# Design review: a minibinder for an L,D-TPase catalytic domain

The target was an L,D-TPase catalytic domain-containing protein from Alphaproteobacteria, possibly one domain of a larger chain. Its site spanned strands and loops, mixing aliphatic and aromatic side chains with acidic and basic ones.

Target sequence: MTPNDLVLTPTGLRFGGRRYPCTIGRGGISGAKREGDGATPAGIHRIVGMLYRPDRMARPANWALPIRPGDLWSDDPDHEDYNLMVRAPYPHSHEVLRRADPLYDLVIVTDWNWPRAARGRGSCIFVHRWRRPGYPTAGCIALRPDHLRRIAAGICHGTRLIVR

Starting minibinder, 68 residues: NIYLEEVKELLKKAKEAKKSGDKKEEKKLKKQAHAILVLQPKIPRDEFDNGDFSLDDFIEKFKKIEKQ

This is the structural model for those sequences.
């Protein structure tokens, strides 16, 4: 493991010699993650995107991309767009990336089950801000907003996310 | 970049699916390739603001920027 890796530990997310408190999926860490189990998937993942609300914050890193009106993320396991970013209007199950709440003001995208999604293994796992301290997720990794911004400033496309 | 190589592989497979008459598979593979490309950090988002570029145009522009 190197100081440039993101490493999920029992006491938080490690990066750059620091450890940041975080929450994970309510189902814990799973080596056999399935859709709906609430688990954070074990393994070595890669950071493949960084998305932010340009109307709500400064660009967190020079490679980050703005979330636009109509940006969606498909979570329909029965459709060809499963676990891909798509554009509104979209008639299948999806998340709205441009949320009314601040949850996705800054979203770090991992390559879990992406871009070739296998049915039943779950949608992409994001790293984003928590709803409140200690609040679990459905599988994503969640942090305090200022900690998330600090991590975002230091990571690159292709940074490893190690979950054991 | 392993995901740029994945885009090329997906487009190769999409071309093969087209030749075999599998239009559904062709469309699926092209959508996966595009989904990777829209997240790539080396392409300035401002130059692609409208999303009017075809997938082939996007790939060609990416190669041009990479050579700079």
């Amino acid at each position: 493991m190197t100081p440039n890796d993101l490493v999920l530990t029992p006491t938080g997310l490690r990066f750059g010699g620091r450890r940041y408190p975080c929450t994970i999926g309510r189902g814990g860490i799973s080596g056999a993650k399935r859709e709906g189990d609430g688990a954070t998937p074990a393994g070595i993942h890669r950071i493949v995107g960084m998305l932010y609300r340009p109307d709500r914050m400064a660009r967190p890193a020079n490679w980050a991309l703005p979330i636009r009106p109509g940006d969606l993320w498909s979570d329909d396991p029965d459709h060809e767009d499963y676990n891909l970013m798509v554009r509104a209007p979209y008639p299948h199950s999806h998340e709205v990336l441009r949320r009314a709440d601040p949850l996705y003001d800054l979203v770090i995208v991992t390559d879990w089950n992406w871009p070739r999604a296998a049915r039943g293994r779950g949608s992409c796992i994001f790293v984003h801000r928590w709803r409140r301290p200690g609040y679990p997720t459905a599988g994503c990794i969640a942090l305090r907003p200022d900690h998330l911004r600090r991590i975002a400033a230091g990571i690159c496309h292709g940074t490893r996310l190690i979950v054991r | 970049n392993i995901y740029l190589e994945e885009v090329k592989e997906l487009l190769k497979k999409a071309k093969e699916a087209k030749k075999s008459g599998d239009k559904k598979e062709e469309k699926k593979l092209k959508k996966q390739a595009h989904a990777i490309l829209v997240l790539q950090p080396k392409i300035p988002r401002d130059e692609f603001d409208n999303g009017d570029f075809s997938l082939d145009d996007f790939i060609e522009k990416f190669k041009k920027i990479e050579k700079q």

Structures and outcomes were computed rather than measured, each effect coming from a comparison of predicted interfaces. Every mutant was built on and judged against the baseline, the best design up to that point.

## Helix 1 and target Arg116

The first mutant combined Leu10→Glu with Lys28→Glu and was expected to bind about as well as the start. Binder position 10 lost its faint contact with target Arg116, while position 28 left target Glu80 for a salt bridge to that arginine. Binder Glu25 also paired with it, but Tyr3 lost its contacts with target Val48 and Asp111. Gains and losses may have cancelled, and neither swap was kept.

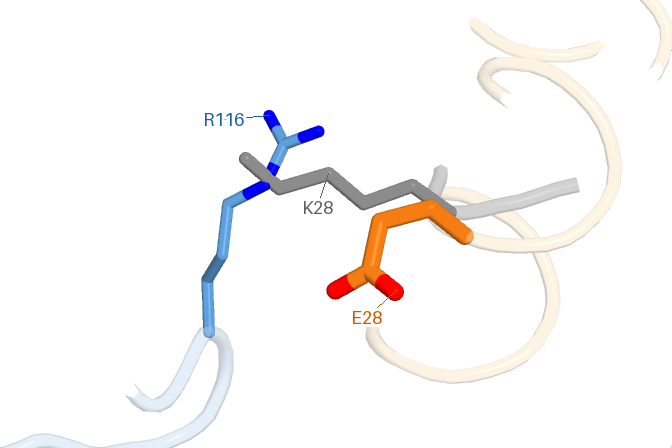
Lys28→Glu near target Arg116, with the old binder laid onto the new pose, the old side chain gray, the new one orange and the target blue. Each close-up shows one of several predicted models, with close polar atoms joined by dashes; only those that persist from model to model count as bonds in the text.

Leu10→Trp also left predicted binding about the same. The indole lay against target Pro115 and Arg116, where leucine had only grazed the arginine. The binder's N-terminus gained contacts too, while its Pro41 parted from target His157. The extra surface brought no evident benefit, so leucine stayed.

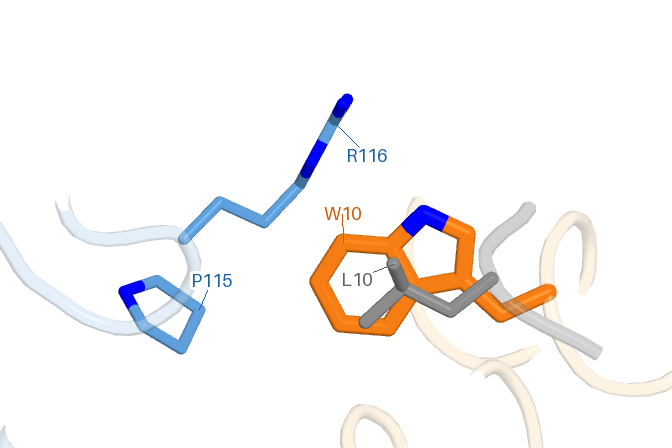
Leu10→Trp beside target Pro115 and Arg116.

## The nonpolar face of helix 2

Asn1→Leu together with Ala35→Phe was expected to give a much weaker binder. In the baseline, binder Asn1 had skimmed target His157 and Ala35 had rested on target Leu84. The mutant could not be placed reliably and was dropped. A phenyl ring may have been too bulky for the alanine's space, but the two swaps were not separated.

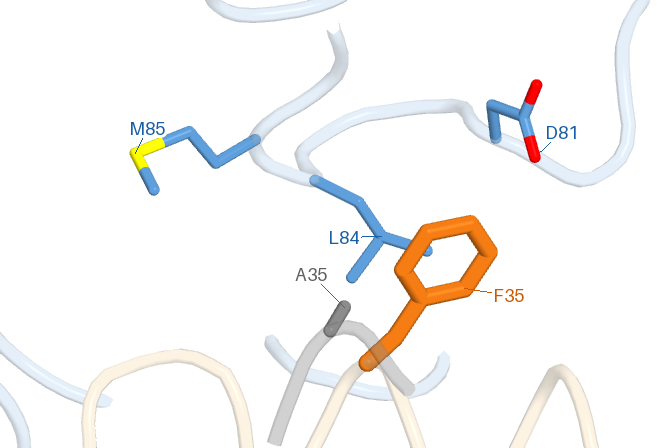
Ala35→Phe with target Asp81, Leu84 and Met85.

A mutant carrying Lys24→Tyr and Leu39→Glu was likewise expected to bind far more weakly. Its position on the target was uncertain, and it was set aside. Binder Lys24 had been at the margin, near target Glu80, whereas Leu39 had leaned on target Trp114. A carboxylate against that aromatic surface seemed the likelier cause, though this pair alone could not establish it.

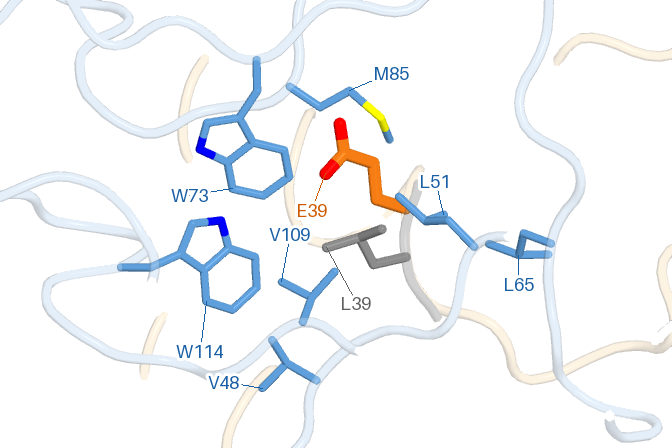
Leu39→Glu laid onto the earlier pose, among target residues including Val48, Trp73, Met85 and Trp114.

## The binder loop and target Arg68

With Arg45→Glu, expected binding was essentially unchanged. Binder Arg45 had touched target Leu65 and hydrogen-bonded to the backbone of target Pro66, at the price of sitting near the positive target Arg68. Glutamate turned that repulsion into a salt bridge but gave up the other contacts, and binder Asp49 lost its own bridge to the same arginine. The apparently even trade was not adopted.

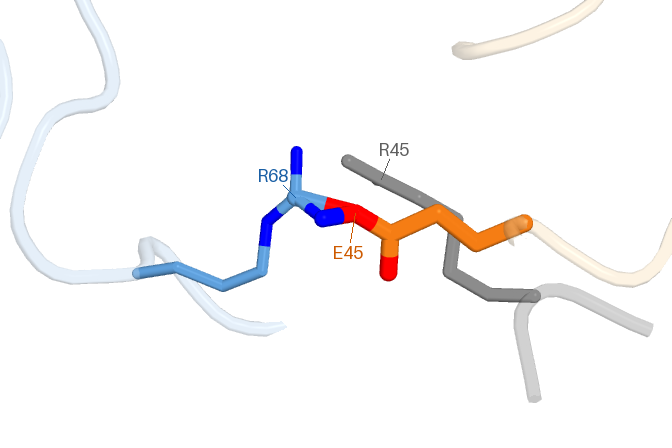
Arg45→Glu beside target Arg68, with the old binder laid onto the new pose.

Asp49→Ala was expected to be neither a stronger nor a weaker binder. The salt bridge to target Arg68 disappeared, leaving the alanine in glancing contact with target Arg87, while binder Tyr3 reached target His157. The bridge probably contributed little, as is common for ion pairs exposed to water. The start remained the baseline.

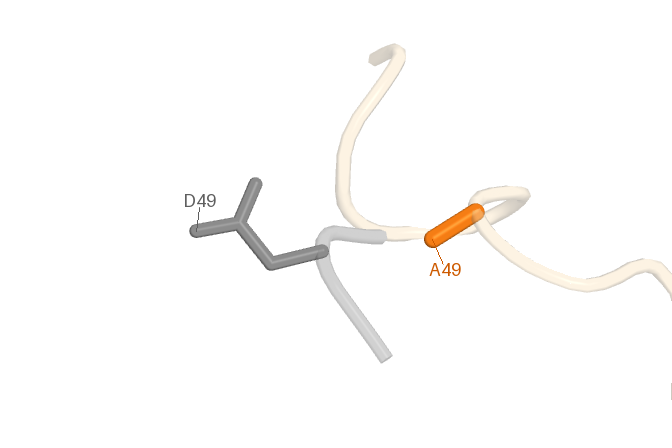
Asp49→Ala, with the old binder laid onto the new pose and no target residue near enough to draw.

## The surface around target Val48 and Trp114

The Tyr3→Phe mutant was expected to be a stronger binder and became the baseline. Tyrosine had contacted target Val48 and Trp114 and hydrogen-bonded to target Asp111. Phenylalanine kept Val48 and met target His157 and Gly158 instead, while binder Ala35 gained contact with Trp114. Removing the hydroxyl may have let the ring settle more comfortably, without the cost of stripping water from a polar group.

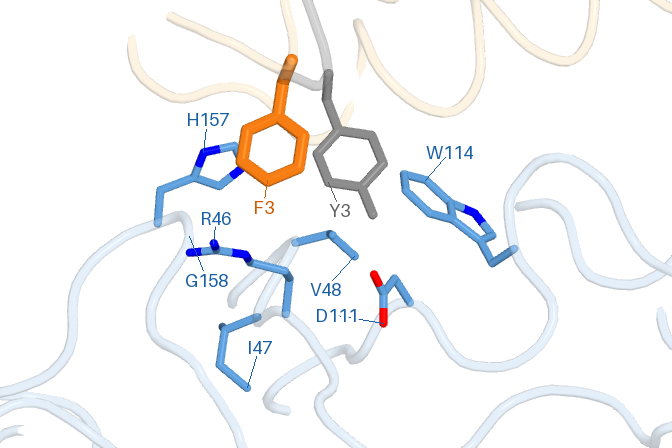
Tyr3→Phe among target residues including Val48, Asp111, Trp114, His157 and Gly158.

Leu39→Glu, now made alone, was expected to yield a much weaker binder. The leucine had sat against target Val48 and Trp114, and with glutamate no dependable arrangement of the complex emerged. This swap was therefore sufficient for a large loss, probably because it put a charge on a hydrophobic patch. Leucine was retained.

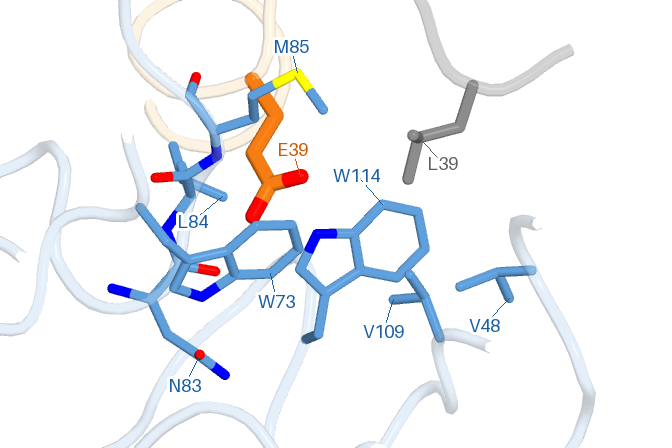
Leu39→Glu laid onto the earlier pose, with target residues including Val48, Trp73, Leu84 and Trp114.

## The two helices, from target Leu84 to Arg116

Pairing Lys13→Glu with Ala35→Gly produced what was expected to be a stronger binder, and both swaps were carried forward. Binder Lys13 had lacked a stable partner, whereas Glu13 formed a salt bridge with target Arg116. Glycine kept only a trace of the alanine's contact with target Leu84 and Trp114. Binder Glu6 and Leu10 also engaged Arg116, and binder Val38 met target Met85. Better charge matching, a closer approach of helix 2, or both could have been responsible.

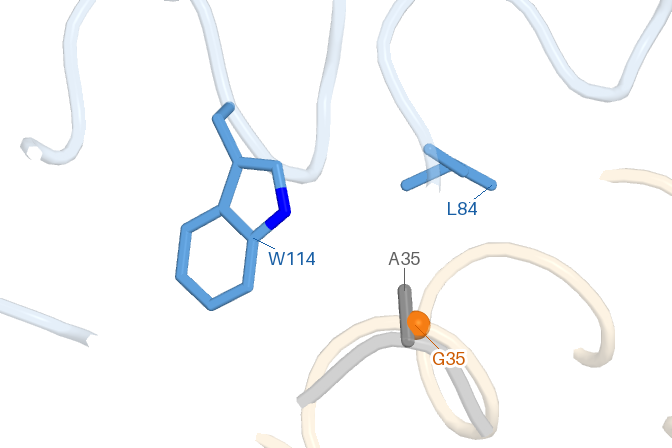
Ala35→Gly beside target Leu84 and Trp114.

Glu13→Gln was expected to make a weaker binder, so glutamate stayed. The similarly sized but neutral glutamine lost the salt bridge and hardly reached target Arg116. This suggested that the negative charge mattered, although it left open what binder Gly35 had contributed.

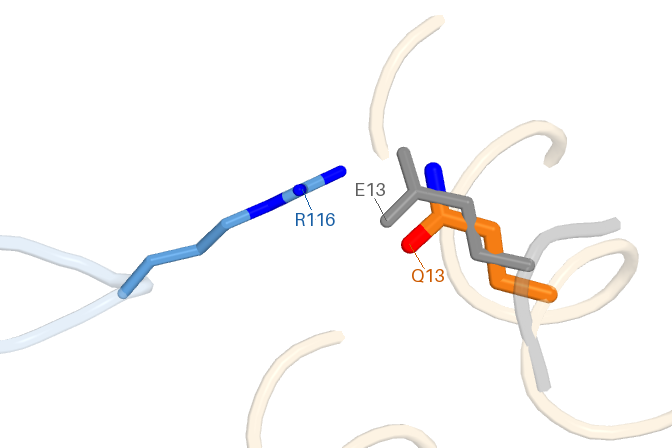
Glu13→Gln facing target Arg116.

## Around the target's arginines and His157

Arg45→Glu, repeated on this baseline, again made no appreciable difference to expected binding and was not kept. A salt bridge to target Arg68 replaced the arginine's contacts, which now included a bridge to target Asp71. Binder Gln40 gained a hydrogen bond to target His157, while binder Leu39 lost target Val48. With both charges present on this part of the target, either side chain could apparently find a partner.

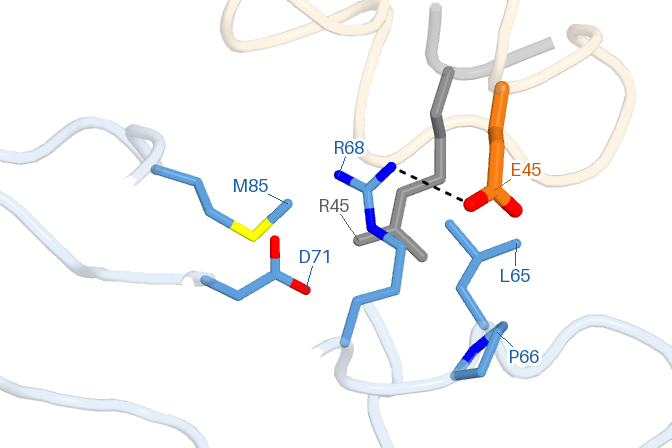
Arg45→Glu with target Leu65, Pro66, Arg68, Asp71 and Met85.

The Glu9→Ala mutant was expected to bind much like the baseline, which stayed in place. Neither side chain did more than brush target Arg116, so binder position 9 seemed too peripheral for its charge to count. A bridge between binder Asp46 and target Arg68 also vanished without evident cost.

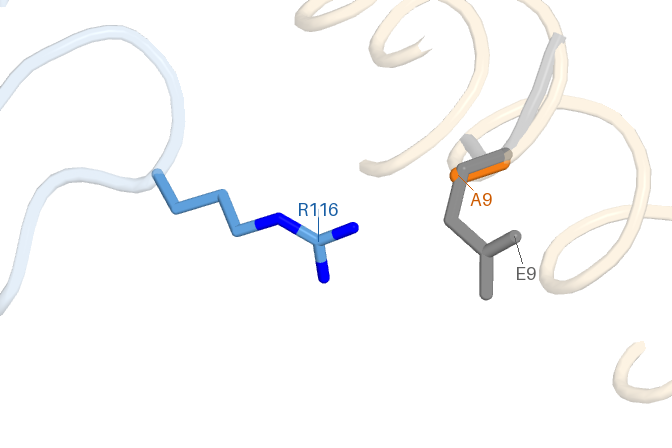
Glu9→Ala near target Arg116.

Pro41→Gly was expected to give a stronger binder and joined the baseline. Proline had lain against target Trp63 and His157, while glycine made no lasting contact. However, the backbone of binder Leu39 now hydrogen-bonded to His157, binder Gln40 settled against that histidine, and binder Lys31 bridged to target Glu80. A more flexible backbone may have let the end of helix 2 seat better, outweighing the proline's contacts and those lost by binder Val38 and Asp46.

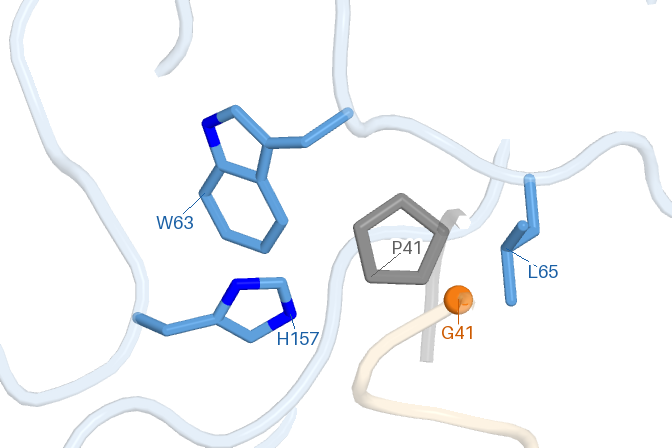
Pro41→Gly with target Trp63, Leu65 and His157.

After Arg45→Gln, predicted binding held about level, and arginine was retained. Glutamine exchanged contacts with target Pro66 and Asp71 for a hydrogen bond to the backbone of target Met85 and contact with target Arg87. Binder Asp46 regained its bridge to target Arg68 as binder Asp49 lost one to Arg87. Once more the loop seemed able to change partners freely.

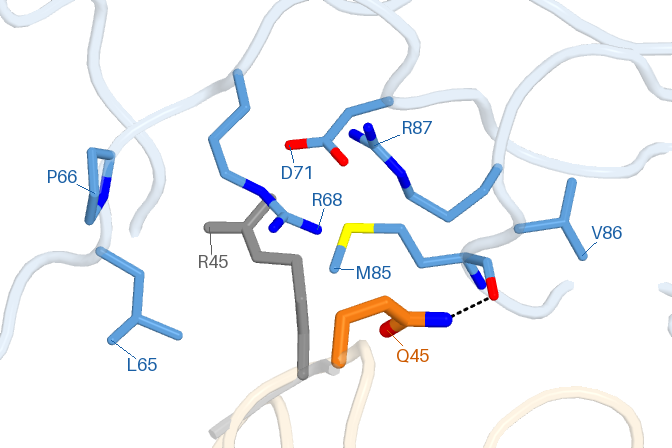
Arg45→Gln among target residues including Pro66, Arg68, Asp71, Met85 and Arg87.

## Helix 2 and the target's acidic loop

The mutant with Lys31→Trp and Gly35→Ile was expected to be a far weaker binder and was discarded. Binder Lys31 had formed salt bridges with target Glu80 and Asp81, whereas tryptophan lay on target Leu84. Isoleucine reached target Met85, where glycine had only grazed target Trp114, and binder Asp49 lost its bridge to target Arg87. Either lost charge pairing or added bulk could have explained the drop.

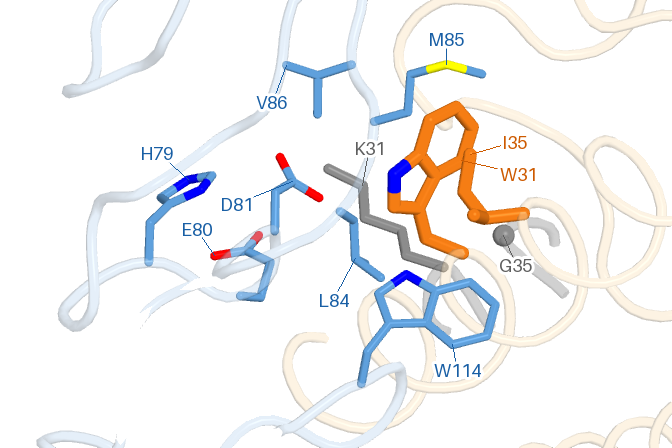
Lys31→Trp and Gly35→Ile with target residues including Glu80, Asp81, Leu84, Met85 and Trp114.

Lys31→Trp by itself was also expected to bind far more weakly, and lysine stayed. The indole made only slight contact with target Glu80 and Leu84, and the lysine's salt bridges were gone, as was the one from binder Asp49. The acidic loop appeared to need a positive partner. Since this swap sufficed for a large loss, the preceding mutant said little about isoleucine at binder position 35.

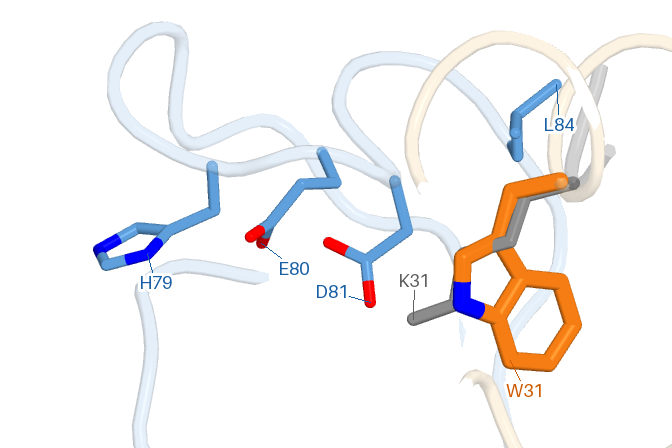
Lys31→Trp beside target His79, Glu80, Asp81 and Leu84.

## The whole interface

The best design overall carried Tyr3→Phe, Lys13→Glu, Ala35→Gly and Pro41→Gly, and was expected to be a much stronger binder than the start.

Final sequence: NIFLEEVKELLKEAKEAKKSGDKKEEKKLKKQAHGILVLQGKIPRDEFDNGDFSLDDFIEKFKKIEKQ

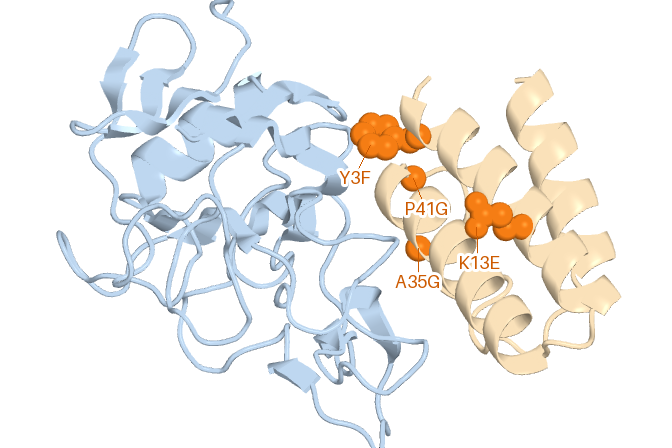
The final complex, with the target pale blue, the binder pale orange and the side chains that differ from the start as orange spheres.

The predictions favored hydrophobic contacts flanked by matched charges. Binder Leu39 sat on target Val48, Trp73 and Trp114, and phenylalanine was preferred to tyrosine at binder position 3, beside target Val48, His157 and Gly158. Binder position 31 called for a positive side chain facing target Glu80 and Asp81, and position 13 for a negative one facing target Arg116.

Within the binder, they also favored glycine over proline at 41. A small residue at 35 was compatible with the site, though never tested alone, and the swaps tried at 9, 10, 28, 45 and 49 made little difference. The predictions argued against an acid at 39, a bulky neutral replacement for Lys31, and removing the charge from Glu13.